User: The target is Stage III sporulation protein D.

Target sequence: MHEQIRRRCVRLGRLLIETNLTVRALANATGYSKSTVHKDLTERLPNVDPGLSEQVAKILAYHKSIRHLRGGEATRQKWKNETPKQQADA

Starting antibody Fv, with each chain numbered sequentially: VH: QVQLVQSGAEVKKPGASVKVSCKASGYSSRFNLYNWMRQAPGQGLEWMGWINLTFENSKYADKFQGRVTFTLDTSISTAYMELSRLRSDDTAVYYCARPILPPRDALDYWGQGTLVTVSS VL: DVVMTQSPLSLPVTLGQPASISCRSSQSLLDDDGYNVLHWYLQKPGQSPQLLIYKASNRFSGVPDRFSGSGSGTDFTLKISRVEAEDVGVYYCMQNLQLPITFGQGTKLEIK

Modelled complex:
Amino acid sequence: MHEQIRRRCVRLGRLLIETNLTVRALANATGYSKSTVHKDLTERLPNVDPGLSEQVAKILAYHKSIRHLRGGEATRQKWKNETPKQQADA
Amino acid sequence: QVQLVQSGAEVKKPGASVKVSCKASGYSSRFNLYNWMRQAPGQGLEWMGWINLTFENSKYADKFQGRVTFTLDTSISTAYMELSRLRSDDTAVYYCARPILPPRDALDYWGQGTLVTVSS
Amino acid sequence: DVVMTQSPLSLPVTLGQPASISCRSSQSLLDDDGYNVLHWYLQKPGQSPQLLIYKASNRFSGVPDRFSGSGSGTDFTLKISRVEAEDVGVYYCMQNLQLPITFGQGTKLEIK
């Protein structure tokens, strides 16, 4: 794997953890395509930084889980759970 | 807490260029994404594009592609927008804006605006 | 590009009365994860825009509870339950589902 791609995967993963963005929102904010961001985070990152990959997978699974739900309860639960949980390094 | 302070008003002739600055202060964030908008007198808001420090890239709206350049000087926490080959319909207030904690997908903080007047 | 259309463009309101502003998008603003990527801003006279409502219905910090947002897909509404003098200005809807970011034309709210 090319070194620049490895660094991109780590940077995208860290940014996702800090922001709790969707793949779409992260792509819009970084200039990469949705498919590139998705592949970096789901296929490439596990081979680069498995610990970071595990944290990223939890966020992606959360977004995926509420995608299959209808009605306000899922939305309210999501909003309650989006309170900033940790202070990351600035 | 984040504050964006823009450079002062400018008067330019058609064909010139202008460079507007946007200095950030307050606290730092790893999500350094500067958006630029403009607003012609009595008109609505128009997105010009953004510059991203983390990935050192820019995105320009098609309308401005080839005439606008975004730069960033990290040593003084200042973003710049340079618009070239000015014409009278470029007269507008230019704004910088940044998201902070972007689970909102919104632009949370805006500079005070910079009036650029293009007249002969 | 996503075209954002607001109505009305001019909104005279009596103090203490409700106000309602419509925003319609040329495409659905509902993303793959179920979020409506539609935001409302107020630009008070002589000021920069300020965020009021994000993701269709969520009030930004410090925004009074007389402001509420609703809608999904292509049709969105901003409501003010009781208009106050400080609410005067131009209201904009904005989409950030896809680039370029686009704004509605603005709705100028005035006290009559």

All structures and binding effects discussed here are computed rather than measured.

What does heavy-chain Phe31Met do?

Expert: Phe31 rests against target Leu15 and Ala29. The mutant is a poorer predicted binder than the starting template. It cannot be placed reliably on the target, so a need for the aromatic ring is only an inference.

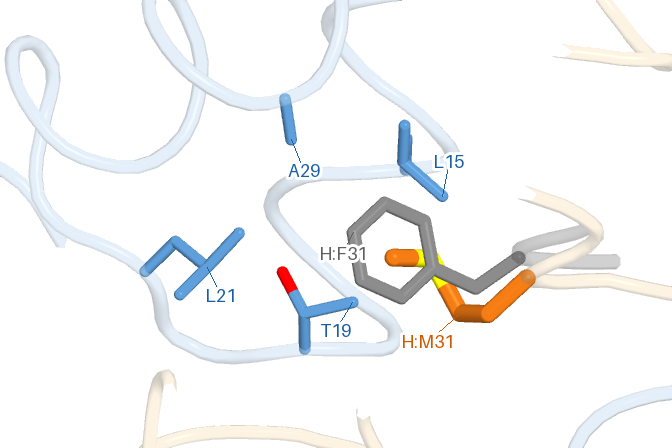
Heavy-chain Phe31Met overlaid on the template pose near target Leu15 and Ala29, with the old side chain gray, the new one orange and target residues blue. In every panel, a dashed line is a polar contact in that particular model; the discussion ignores those that don't recur across predictions.

User: And heavy-chain Ser29Lys?

Expert: Ser29 only grazes target Glu18. Predicted binding is about the same, so serine stays. The lysine finds no lasting contact, despite the nearby acid.

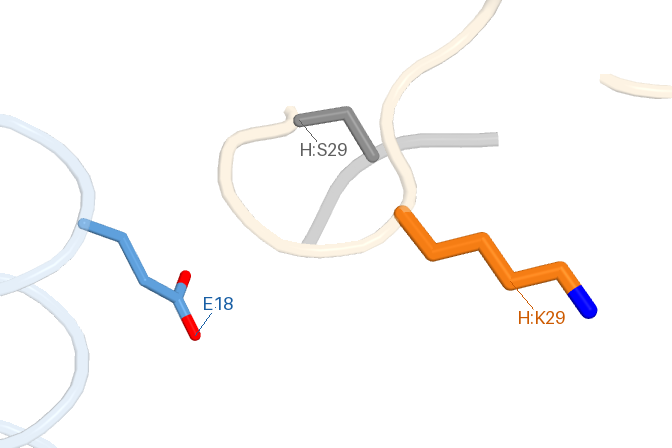
Heavy-chain Ser29Lys beside target Glu18.

User: What about heavy-chain Phe55Tyr?

Expert: Phe55 lies against target Arg11, Leu12, Thr30 and Tyr32. Tyrosine is predicted to impair binding and is not kept. No dependable pose emerges, though the added hydroxyl may be hard to accommodate in this patch.

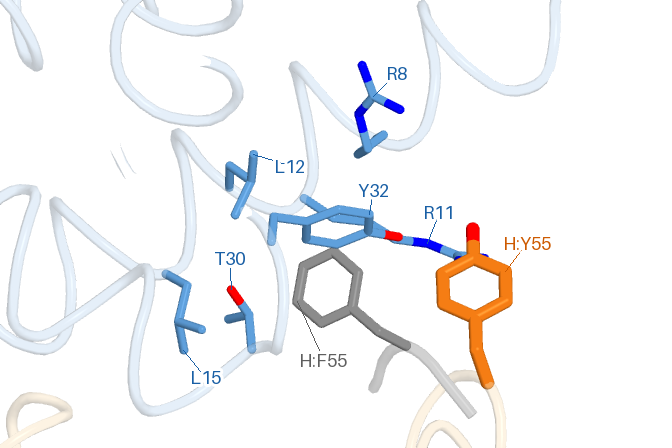
Heavy-chain Phe55Tyr overlaid on the template pose near target Arg11, Leu12 and Tyr32.

User: How does heavy-chain Asn57Glu fare?

Expert: Asn57 hydrogen-bonds to the backbone of target Thr30. The mutation is expected to reduce affinity, and the template stands. The new contacts are uncertain, but glutamate is longer and cannot donate a hydrogen bond, which could cost that link.

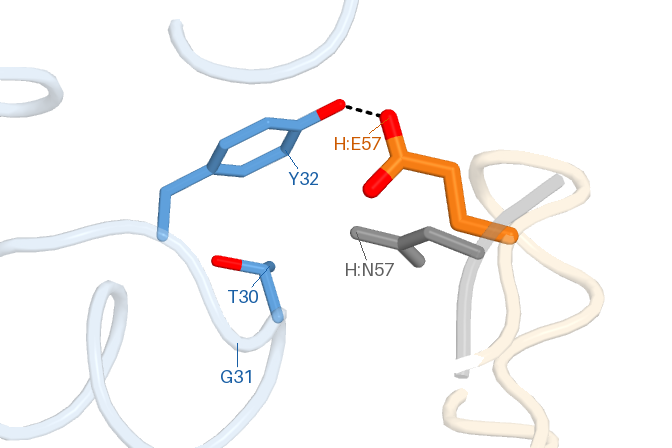
Heavy-chain Asn57Glu with target Thr30, Gly31 and Tyr32.

User: What happens with heavy-chain Ile100Arg?

Expert: Ile100, in CDR-H3, has no stable contact with the target. This mutant is a far better predicted binder and becomes the template. Arg100 forms a salt bridge with target Asp89, and the antibody repositions. Heavy-chain Thr54 and Phe55 gain contacts with target Leu15 and Arg8, respectively, and light-chain Leu99 meets target Asn28. Heavy-chain Arg30 loses its salt bridge, while heavy-chain Trp50 and light-chain Tyr35 lose hydrogen bonds. Both the new charge pair and the altered fit may contribute.

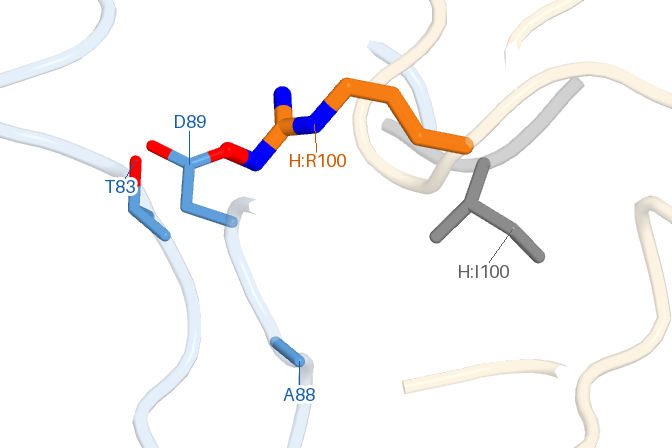
Heavy-chain Ile100Arg near target Ala88 and Asp89, with the earlier binder overlaid on the new pose.

User: And heavy-chain Asp105Glu?

Expert: Asp105 forms a salt bridge with target Arg24. Glutamate is predicted to improve binding and is carried forward. It keeps the bridge and also touches target Ala25, suggesting that the longer acid reaches this helix more comfortably.

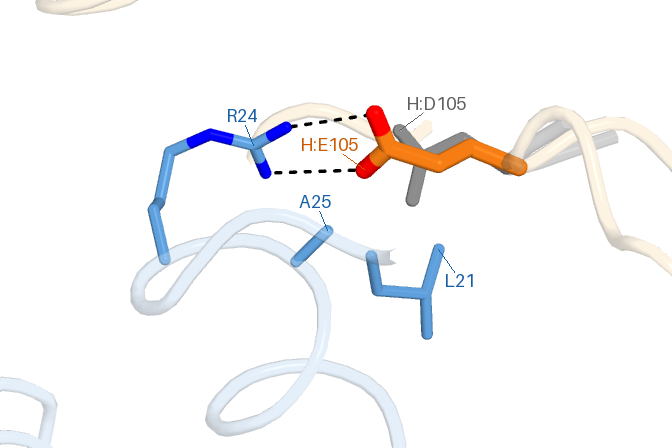
Heavy-chain Asp105Glu beside target Arg24 and Ala25.

User: What does heavy-chain Pro103Ser do?

Expert: Pro103 sits against target Thr19 and Leu21. The change is predicted to diminish binding, so proline remains. Serine only brushes these residues, and the pose moves, shedding more packing elsewhere than it gains. Proline probably supplies both a nonpolar surface and a stiffer loop.

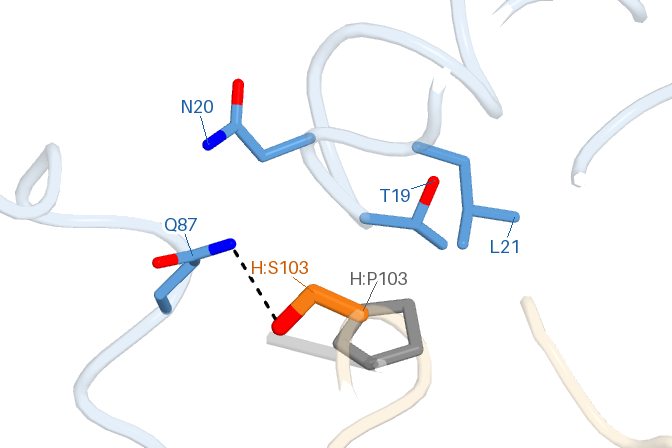
Heavy-chain Pro103Ser with target Thr19, Asn20 and Leu21.

User: What about heavy-chain Phe55Met?

Expert: Phe55 now touches target Arg8, Arg11, Leu12, Thr30 and Tyr32. Methionine is expected to enhance affinity and joins the template. It trades target Arg8 for Leu15, and in the adjusted pose heavy-chain Glu56 forms a salt bridge with target Arg11. A flexible nonpolar chain may fit here more easily than either aromatic ring.

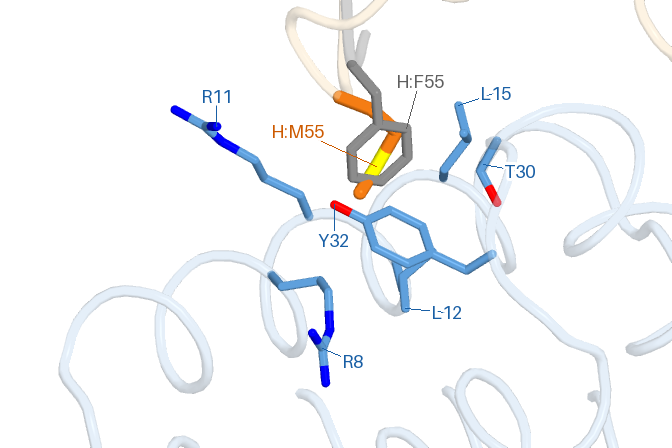
Heavy-chain Phe55Met among target Arg8, Arg11, Leu12, Leu15 and Tyr32.

User: How does heavy-chain Thr54Ser fare?

Expert: Thr54, in CDR-H2, contacts target Arg11 and Leu15. Predicted binding hardly changes, and the template stands. Serine retains only the Leu15 contact, so threonine's methyl group seems to add little.

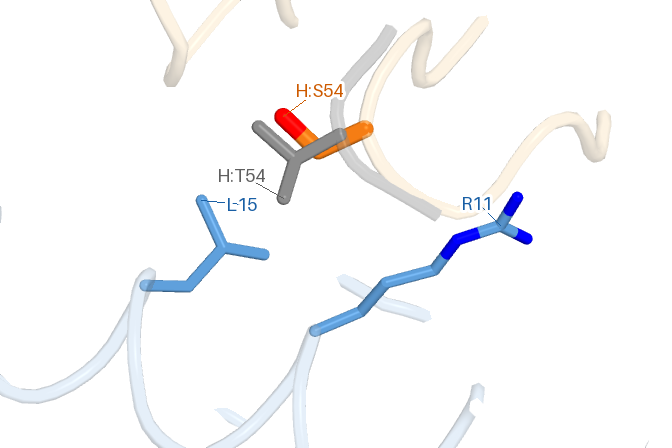
Heavy-chain Thr54Ser beside target Arg11 and Leu15.

User: And heavy-chain Thr54Gln?

Expert: This replaces the same threonine against target Arg11 and Leu15. The result is a better predicted binder, which becomes the template. Glutamine, like serine, touches only Leu15, so the contacts do not explain the gain.

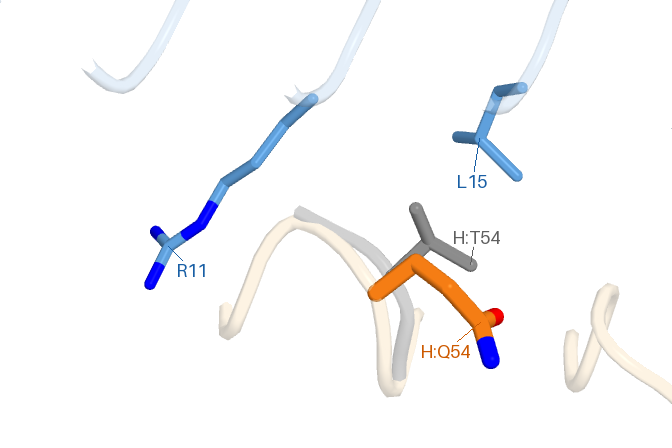
Heavy-chain Thr54Gln beside target Arg11 and Leu15.

User: What happens with light-chain Asp32Thr?

Expert: Asp32, in CDR-L1, makes a salt bridge with target Lys34. The mutation is expected to reduce affinity sharply and is set aside. Threonine still hydrogen-bonds to the lysine in a shifted pose, but a neutral hydroxyl apparently cannot replace the charge.

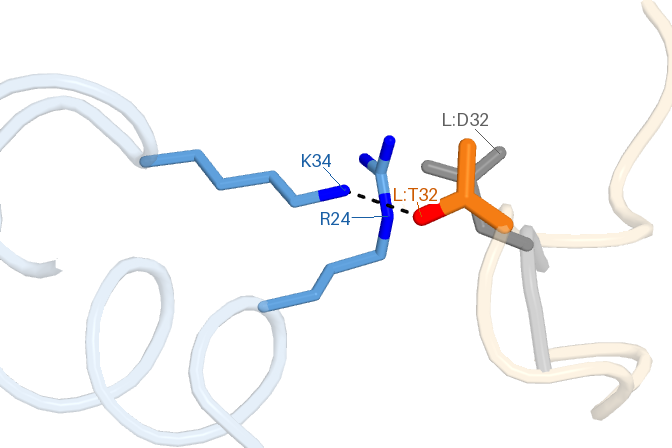
Light-chain Asp32Thr with target Arg24 and Lys34.

User: What about its neighbor, light-chain Asp33Tyr?

Expert: Asp33 touches target Thr22 and pairs with the charge of target Arg67. The mutant is a comparable predicted binder and is not adopted. Tyrosine lies against target Thr22, His63 and Arg67, perhaps offsetting the lost salt bridge with packing.

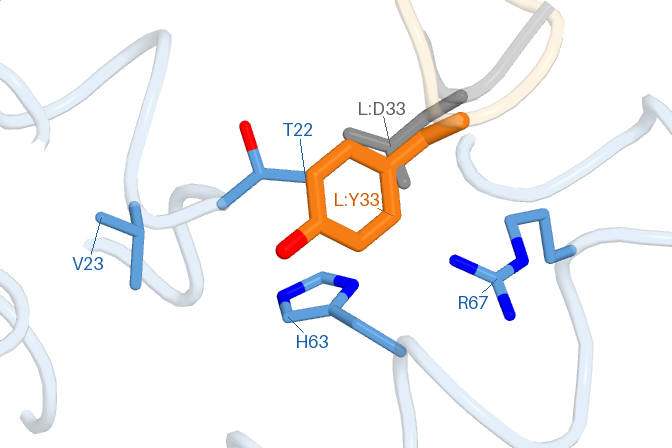
Light-chain Asp33Tyr near target Thr22, His63 and Arg67.

User: What does heavy-chain Glu105Met do?

Expert: Glu105 holds the salt bridge to target Arg24 and touches target Ala25. Methionine is predicted to impair binding severely, so glutamate stays. The Ala25 contact survives, but the bridge disappears and the pose changes. Extra length here seems useful only with the negative charge.

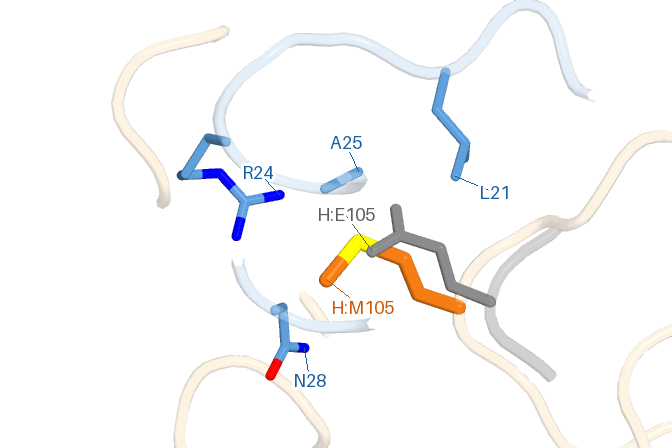
Heavy-chain Glu105Met beside target Arg24 and Ala25.

User: And heavy-chain Phe31Arg?

Expert: In this template, Phe31 covers target Leu15, Thr19 and Ala29. Arginine gives a much poorer predicted binder and is dropped. It leaves that patch for a salt bridge with target Glu18, while heavy-chain Arg30 loses its own bridge to that acid. Hydrophobic packing appears to be sacrificed for no net gain in charge pairing.

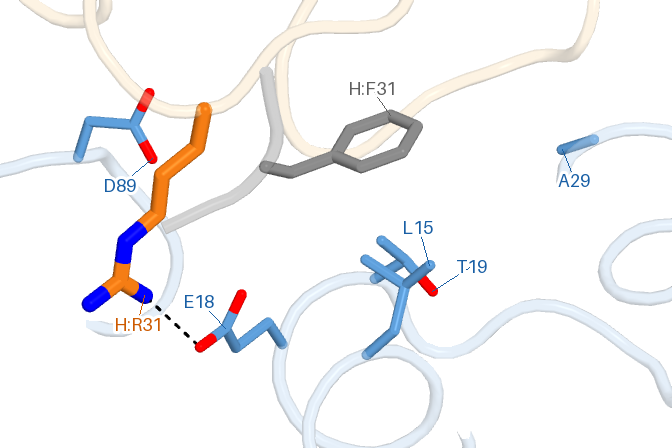
Heavy-chain Phe31Arg among target Leu15, Glu18, Thr19 and Ala29.

User: How does heavy-chain Gln54Asn fare?

Expert: Gln54 leans on target Leu15. Expected affinity is essentially unchanged, and glutamine remains. Asparagine keeps that contact, hinting that an amide of either length suits this position.

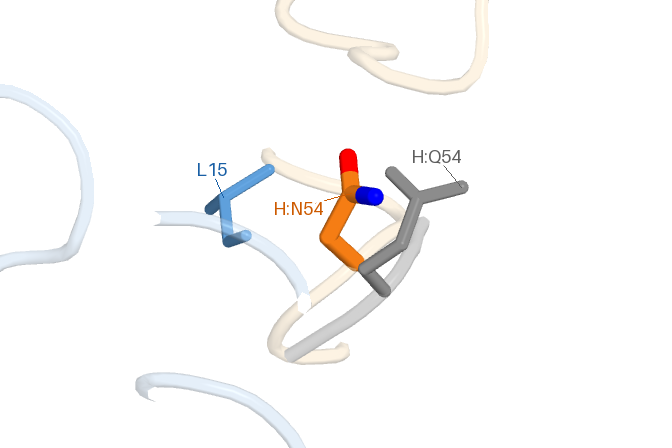
Heavy-chain Gln54Asn beside target Leu15.

User: What about light-chain Asp33Trp?

Expert: Asp33 still touches target Thr22 and bridges to target Arg67. Predicted binding stays about level, leaving the template as it is. Tryptophan contacts both residues and target His63, whose backbone it hydrogen-bonds. As with tyrosine, the new contacts may simply balance the lost charge pair.

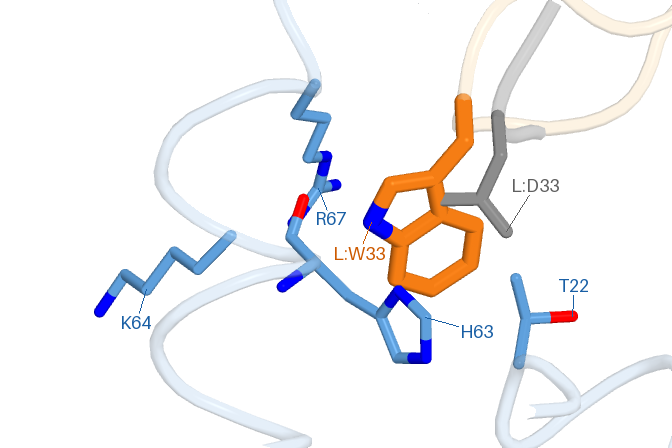
Light-chain Asp33Trp near target Thr22, His63 and Arg67.

User: Which design ranks highest overall, and what does this target want from a binder?

Expert: The top design carries heavy-chain Thr54Gln, Phe55Met, Ile100Arg and Asp105Glu, and is a far better predicted binder than the start.

Its sequence is: VH: QVQLVQSGAEVKKPGASVKVSCKASGYSSRFNLYNWMRQAPGQGLEWMGWINLQMENSKYADKFQGRVTFTLDTSISTAYMELSRLRSDDTAVYYCARPRLPPREALDYWGQGTLVTVSS VL: DVVMTQSPLSLPVTLGQPASISCRSSQSLLDDDGYNVLHWYLQKPGQSPQLLIYKASNRFSGVPDRFSGSGSGTDFTLKISRVEAEDVGVYYCMQNLQLPITFGQGTKLEIK

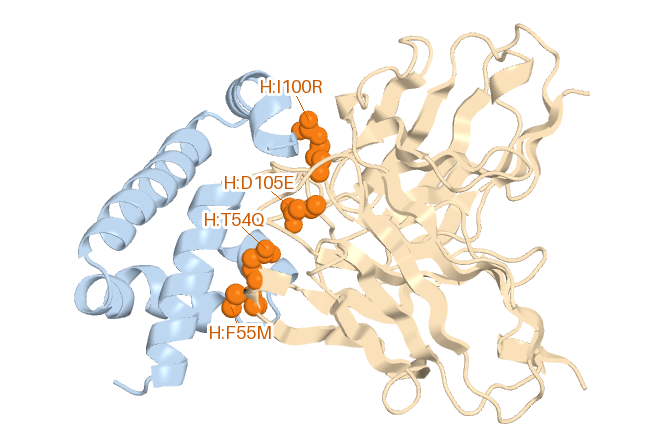
The final complex, with the target pale blue, the binder pale orange and the mutated side chains as orange spheres.

The predictions favor acids facing target Arg24 and Lys34: glutamate at heavy-chain 105 and aspartate at light-chain 32. They also favor nonpolar packing around target Leu12, Leu15, Leu21 and Ala29, supplied by heavy-chain Phe31, Met55 and Pro103. Amides suit heavy-chain 54 and 57, the latter bonding to the target backbone. Arginine at heavy-chain 100 brings the largest predicted gain, although its bridge to target Asp89 is not among the final contacts, leaving its lasting role uncertain.

Heavy-chain 29 and light-chain 33 tolerate the substitutions tried. The predictions disfavor neutralizing either key acid, replacing heavy-chain Phe31 with methionine or arginine, and placing tyrosine at heavy-chain 55, glutamate at 57 or serine at 103.